# Variants of a nanobody against an Acidimicrobiia monooxygenase

The target was an antibiotic biosynthesis monooxygenase from Acidimicrobiia.

Target sequence: MLIVAGSLVAEPGGREPFLNAVQPMVAATLEESGCHEYAFTPDPNDDNRVLLYELWDDQTALDGHFASAHMADWQETRKGLAVTSASIKKYIISSVEDLG

Starting nanobody, numbered sequentially rather than by an antibody scheme: EVQLVESGGGVVQPGGSLRLSCAASGFTFTDYAMSWVRQAPGKGPEWVSWILFHFGLDYYADSVKGRFTISRDNSKNTLYLQMNSLRPEDTALYYCARDLNGDGSGEYDYSSQGTLVTVSS

Predicted starting complex, target first:
């Protein structure tokens, strides 16, 4: 199990265009057999910041995502977007407990 | 151990091109944002560009937009900077860095020693 989580920062006024543009990739990614969560969420405390959460079976699933047609489509879409920074980490999960 | 080793610097005339390389080892190359940084003689460091593999994102300083292109070859664990339409003011020591925040803020945990690029007629 892998978690990819962190944040992205857009130029002022750029968050909404980014969130709108990413939705086709989100929809297609959620259909991948090894993807359980894939979410971009506006940060309520920073108008330019987007919070990221991804849950994957393993690195093989994540590698398949990078090779997908919807990621290739995203490479063209992202060219019109101004993301100025990204702080994103991959977490290797040793155990999971259900808290609710 | 993390190592970053750059190459490809040299002397070129204005309007010329160079391609810098940065070979990475000791870490999973695709898990980190990577930056190119330059330092002109007598100046402080200036961030040039960063790249993030995870979403295929990149960003450039205004001074190099449209002339420089950052890229990566994951099969070789190598970061590149293609520099076109070079100007005398691009003369600097260029180094690559592992960028903790993908923003050029200077939060680099590892950097290379640097390769000199001189643009002069």
């Amino acid at each position: 199990m892998l978690i990819v989580a962190g944040s992205l920062v857009a130029e002022p006024g750029g968050r909404e265009p980014f969130l709108n543009a990413v939705q086709p990739m989100v929809a297609a990614t959620l259909e991948e057999s090894g993807c359980h969560e894939y979410a971009f969420t506006p940060d309520p405390n920073d108008d330019n910041r987007v919070l990221l959460y991804e849950l994957w079976d393993d690195q093989t699933a994540l590698d398949g995502h990078f090779a997908s047609a919807h990621m290739a489509d995203w490479q063209e879409t992202r060219k019109g977007l101004a993301v100025t920074s990204a702080s994103i980490k991959k977490y290797i999960i040793s155990s999971v407990e259900d808290l609710g | 151990e993390v190592q970053l080793v750059e190459s490809g610097g040299g002397v070129v005339q204005p309007g010329g091109s160079l391609r810098l390389s940065c070979a990475a080892s000791g870490f999973t190359f695709t898990d980190y944002a990577m930056s190119w940084v330059r330092q002109a003689p007598g100046k402080g460091p200036e961030w040039v560009s960063w790249i993030l593999f995870h979403f295929g994102l990149d960003y450039y300083a205004d001074s190099v937009k449209g002339r420089f292109t950052i890229s990566r070859d994951n099969s070789k664990n190598t970061l590149y900077l293609q520099m076109n339409s070079l100007r005398p003011e691009d003369t600097a020591l260029y180094y690559c860095a592992r960028d903790l925040n993908g923003d050029g803020s200077g939060e680099y945990d590892y950097s290379s020693q640097g390769t000199l690029v001189t643009v002069s007629s």

All structures, and the effect of each replacement on binding, were computed rather than measured.

## 1. L57->W, D58->W, Y59->T

Together, L57->W, D58->W and Y59->T gave a far poorer predicted binder than the starting design, which remained the parent (the best design so far). In the parent, binder L57 lay against target R78 and V83, D58 formed a salt bridge with R78, and Y59 contacted target E11 and T84. The variant could not be placed reliably, and no single replacement could be blamed.

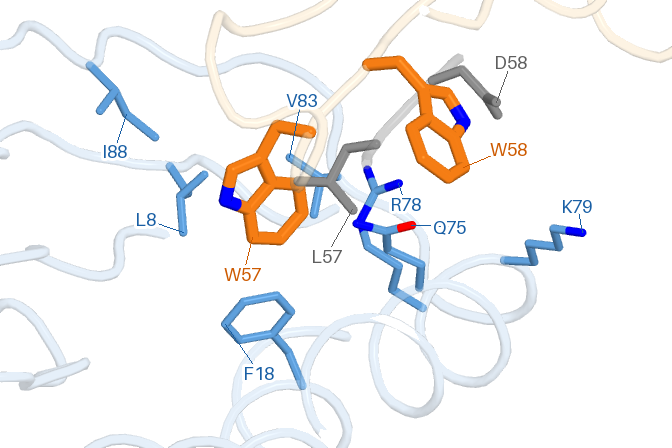
L57->W and D58->W near target R78 and V83, with old side chains gray, new ones orange and target residues blue. These views use one predicted model apiece and draw its polar contacts as dashes; the text goes by what most predictions agree on, which may be fewer bonds.

## 2. H54->E

H54->E was strongly disfavored by the calculation. The histidine had packed against target V4, E54 and F66 and hydrogen-bonded to that glutamate. No dependable pose emerged, plausibly because the replacement set two negative charges side by side.

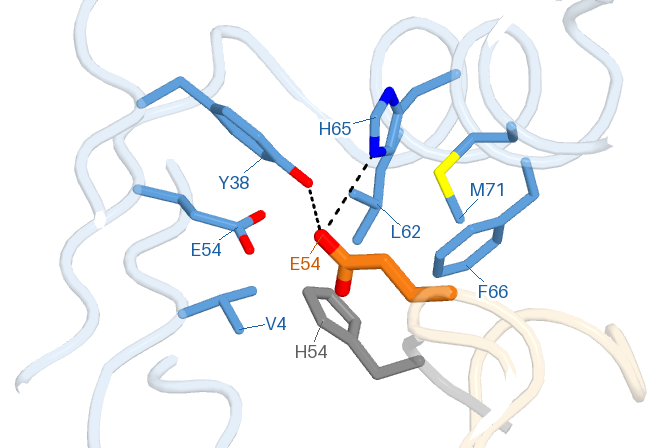
Binder H54->E with target V4, E54 and F66.

## 3. S105->D

With S105->D, predicted binding was essentially unchanged, and the parent was kept. Neither side chain made lasting contact with the target, which probably explains why the charge mattered little.

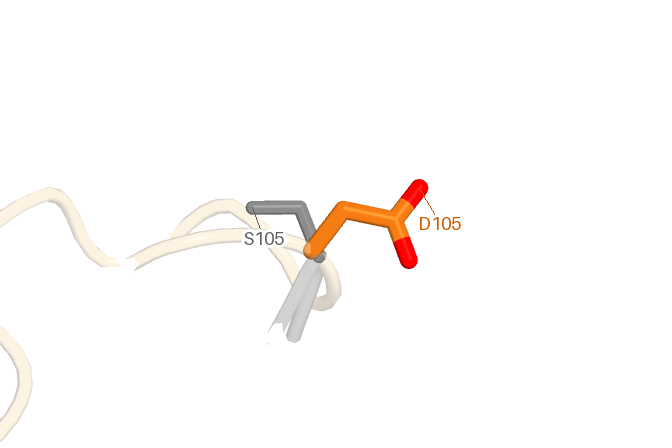
S105->D, with no target residue near enough to draw.

## 4. D31->E, F53->S, F55->Y

Combining D31->E, F53->S and F55->Y greatly reduced predicted binding. Binder D31 had paired with target K90, F53 had rested on target F66, and F55 had sat among target L8, M25, F40, L52 and I88. The new pose was uncertain. Removing a ring or burying a hydroxyl could be costly, but neither was tested alone.

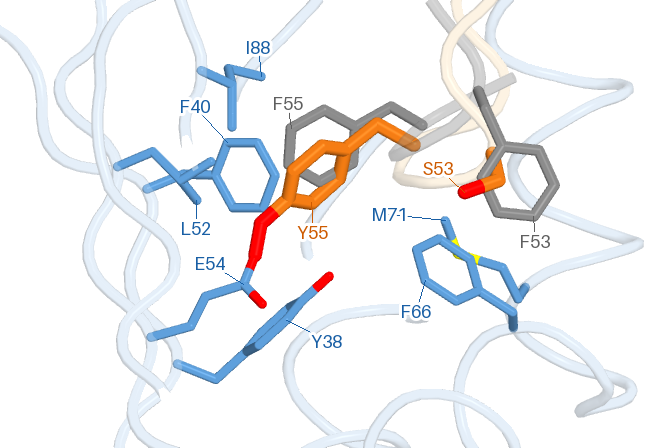
F55->Y and F53->S near target F40, L52 and F66.

## 5. G56->D

G56->D was predicted to impair binding severely. The glycine backbone had hydrogen-bonded to target R78, whereas the variant found no convincing placement. Despite the nearby arginine, a carboxylate may have been hard to accommodate beside target M71 and W74.

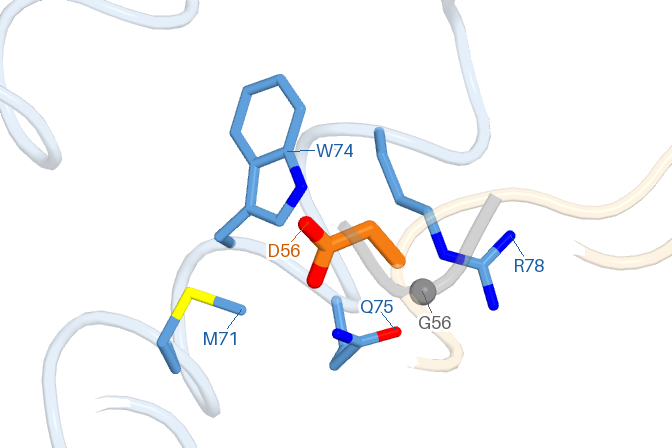
G56->D laid onto the parent's pose, beside target M71, W74, Q75 and R78.

## 6. G56->A

G56->A was predicted to improve binding, and this design became the parent. Alanine kept the backbone hydrogen bond to target R78 and added packing against target Q75, while binder Y59 gained packing on target E11. A methyl group apparently supplied useful contact without the cost of burying a charge.

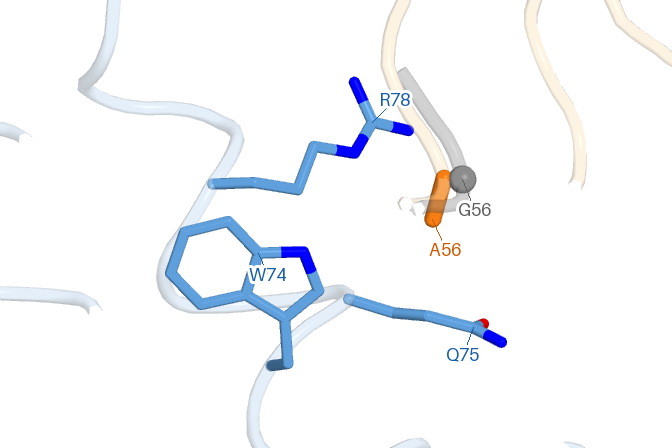
G56->A beside target W74, Q75 and R78.

## 7. F53->W, L57->V, D103->S

The design carrying F53->W, L57->V and D103->S was far inferior by the score. Binder W53 still met target F66, and S103 still met target S85. However, the shorter V57 kept target V83 but no longer reached R78, and binder F55 lost target M25. Looser packing may explain the result, though the replacements were not separated.

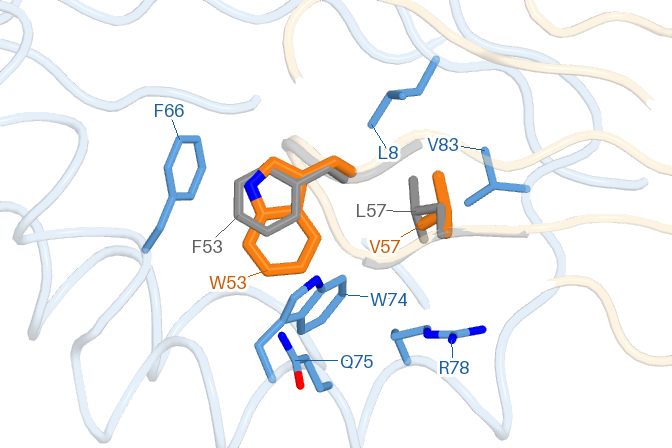
L57->V and F53->W with target F66, R78 and V83.

## 8. Y59->Q

Y59->Q produced a much poorer predicted binder. Tyrosine had hydrogen-bonded to target E11 and lain against E11, V83 and T84, and without it the pose was unresolved. Glutamine can also form hydrogen bonds, so the broad aromatic surface was probably the important loss.

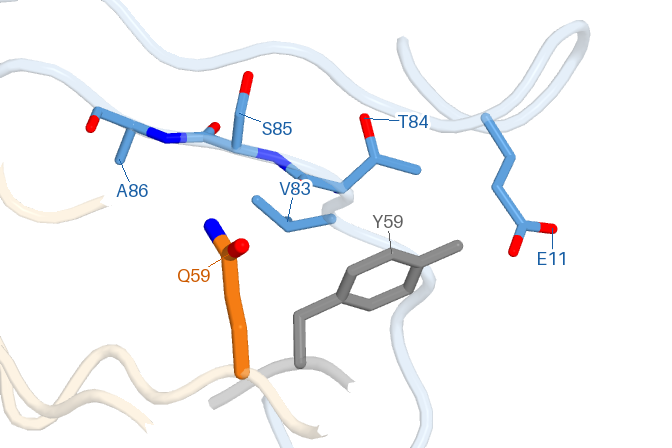
Y59->Q near target E11, V83 and T84.

## 9. W50->Y

The calculation heavily disfavored W50->Y. Tryptophan had covered target strand residues T84, S85 and A86 and hydrogen-bonded to the T84 backbone. The variant lacked a trustworthy pose. Tyrosine, smaller and with a differently placed donor, presumably could not do both jobs.

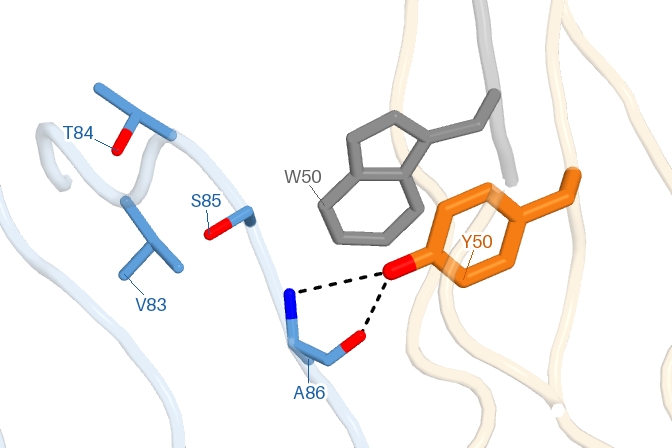
W50->Y alongside target V83 through A86.

## 10. D58->W

D58->W alone sharply reduced predicted binding. It removed the charge that had paired with target R78, and no reliable complex was modelled. This suggests that the salt bridge mattered, although tryptophan's bulk may also have interfered.

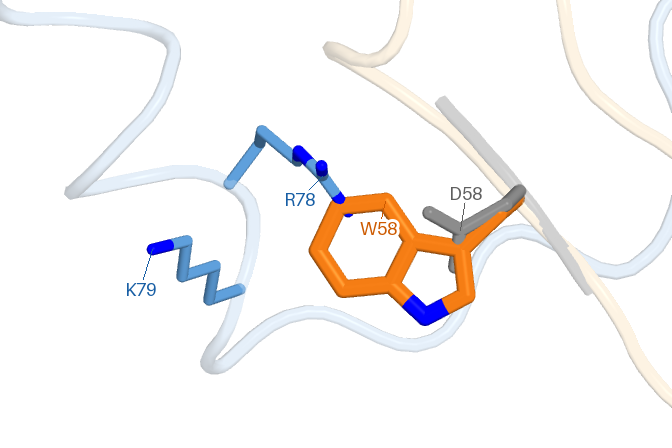
D58->W laid onto the parent's pose, near target R78 and K79.

## 11. L52->N, F55->W, D58->A

L52->N, F55->W and D58->A were strongly disfavored as a set. Binder L52 had only grazed target A86 and I88, while F55 had occupied the hydrophobic pocket around target L8 and F40. The variant's placement was doubtful. Crowding that pocket and losing the salt bridge from binder D58 to target R78 were both plausible causes.

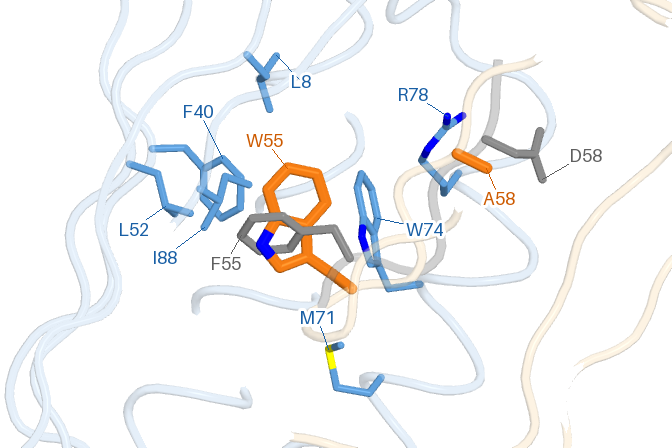
F55->W and D58->A with target L8, F40 and R78.

## 12. G102->A

G102->A gave a better predicted binder and joined A56 in the new parent. Alanine preserved the backbone-to-backbone hydrogen bond with target A86 and also packed against that residue. Binder N101 gained a hydrogen bond to target S87, although binder Y59 lost its packing on target E11 and V83. The methyl group may have both filled space and steadied the loop, since alanine is less flexible than glycine.

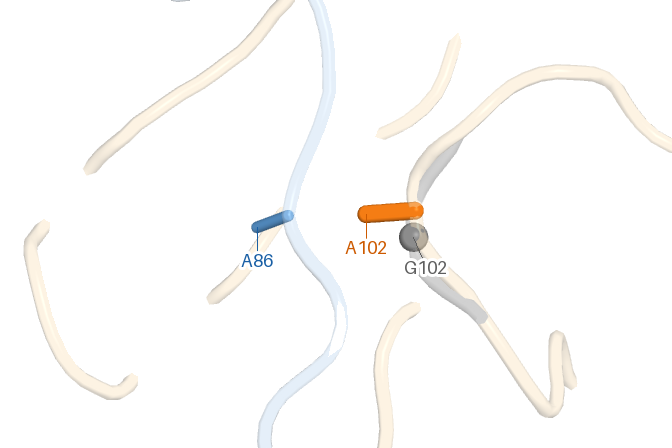
G102->A beside target A86.

## 13. D103->L

Predicted binding fell steeply with D103->L. Aspartate had rested against target S85, whereas leucine merely brushed target A86. Binder W50 also lost its hydrogen bond to target T84 and its packing on T84 and S85, so the replacement seems to have disturbed a neighboring anchor.

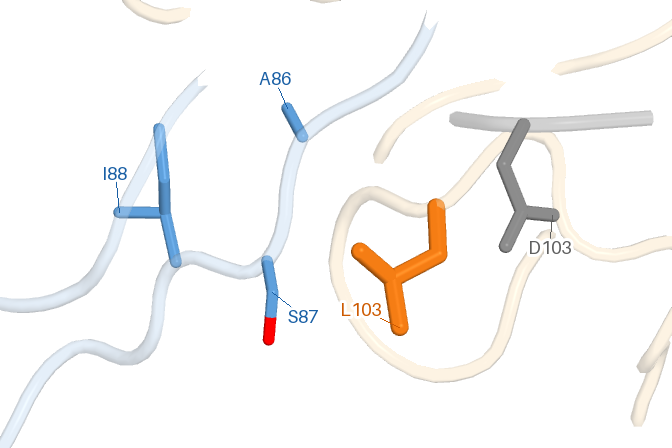
D103->L near target A86, S87 and I88, with the old binder laid onto the new pose.

## 14. F55->L

F55->L left predicted binding about the same, so the parent stayed. Leucine retained contact with target L8 and F40 and the backbone hydrogen bond to target W74, but gave up target M25, L52 and I88. Binder H54 also lost target L62. The pocket apparently did not need to be filled completely.

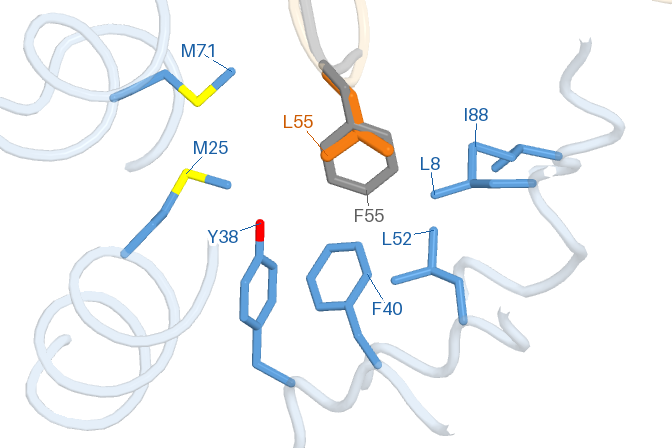
F55->L among target L8, M25, F40, L52 and I88.

## 15. F55->L, Y59->W, L100->K

The design with F55->L, Y59->W and L100->K was superior by the score, and all three were carried forward. Binder L55 behaved as it had alone. W59 lacked tyrosine's hydrogen bond but spread across target E11, A82 and T84, and binder N101 gained packing on target S87. K100, like the leucine before it, scarcely reached target K89. The larger ring at 59 is a plausible contributor, but its effect was not isolated.

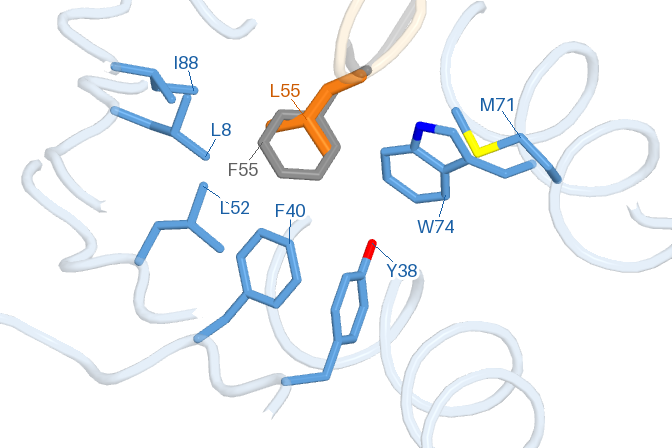
F55->L with target L8, F40 and W74.

## 16. H54->K, L55->I, N101->Q

H54->K, L55->I and N101->Q together were predicted to impair binding greatly. Binder H54 had fitted among target V4, E54, L62 and F66, L55 had contacted target L8 and F40, and N101 had hydrogen-bonded to target S87. With no credible pose, the cause stayed open, but offering target E54 a positive partner did not rescue this combination.

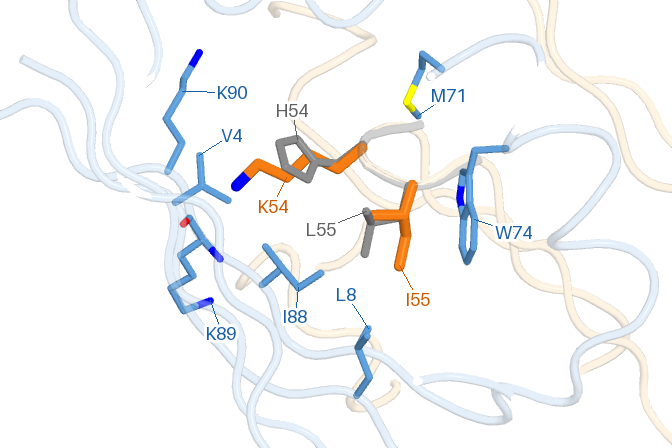
L55->I and H54->K laid onto the parent's pose, near target V4, L8 and W74.

## 17. A56->H, D58->Y, A102->S

A56->H, D58->Y and A102->S yielded a far poorer predicted binder. H56 kept alanine's contacts, while Y58 traded the salt bridge with target R78 for packing and a backbone hydrogen bond. S102 lost the backbone bond to target A86, and binder W50 came away from target T84 and S85. New contacts elsewhere with target V83, I88 and K89 apparently did not compensate.

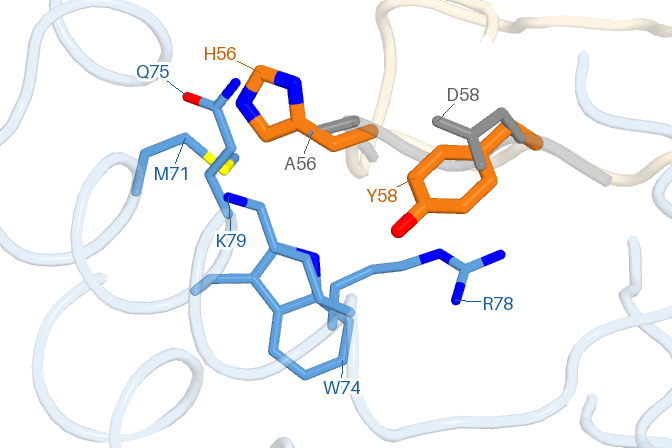
A56->H and D58->Y beside target Q75 and R78.

## What the predictions favor

The best design was number 15, a far better predicted binder than the start, with a confidently modelled interface. It carried F55->L, G56->A, Y59->W, L100->K and G102->A.

Final sequence: EVQLVESGGGVVQPGGSLRLSCAASGFTFTDYAMSWVRQAPGKGPEWVSWILFHLALDWYADSVKGRFTISRDNSKNTLYLQMNSLRPEDTALYYCARDKNADGSGEYDYSSQGTLVTVSS

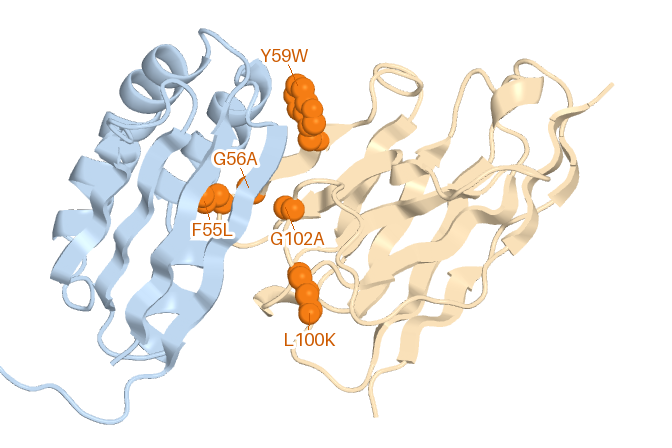
The final complex, with the target pale blue, the binder pale orange and side chains that differ from the start as orange spheres.

Along the target strand from T84 to S87, the predictions favored tryptophan at binder position 50, alanine at 102 and aspartate at 103, with N101 adding a hydrogen bond. Nearby, position 59 suited a large aromatic side chain against target E11 and T84.

Around the pocket and helices, they favored histidine at binder 54 facing target E54, leucine or phenylalanine at 55, alanine at 56, and aspartate at 58 facing target R78. Binder D31, F53 and L57 also made contacts, though they were only varied in combinations.

The predictions argued against acidic residues at 54 or 56, tyrosine at 50, tryptophan at 58, glutamine at 59 and leucine at 103. Overall, they favored modest additions of packing that preserved the salt bridge to target R78 and the hydrogen bonds to the backbone of target T84 and A86.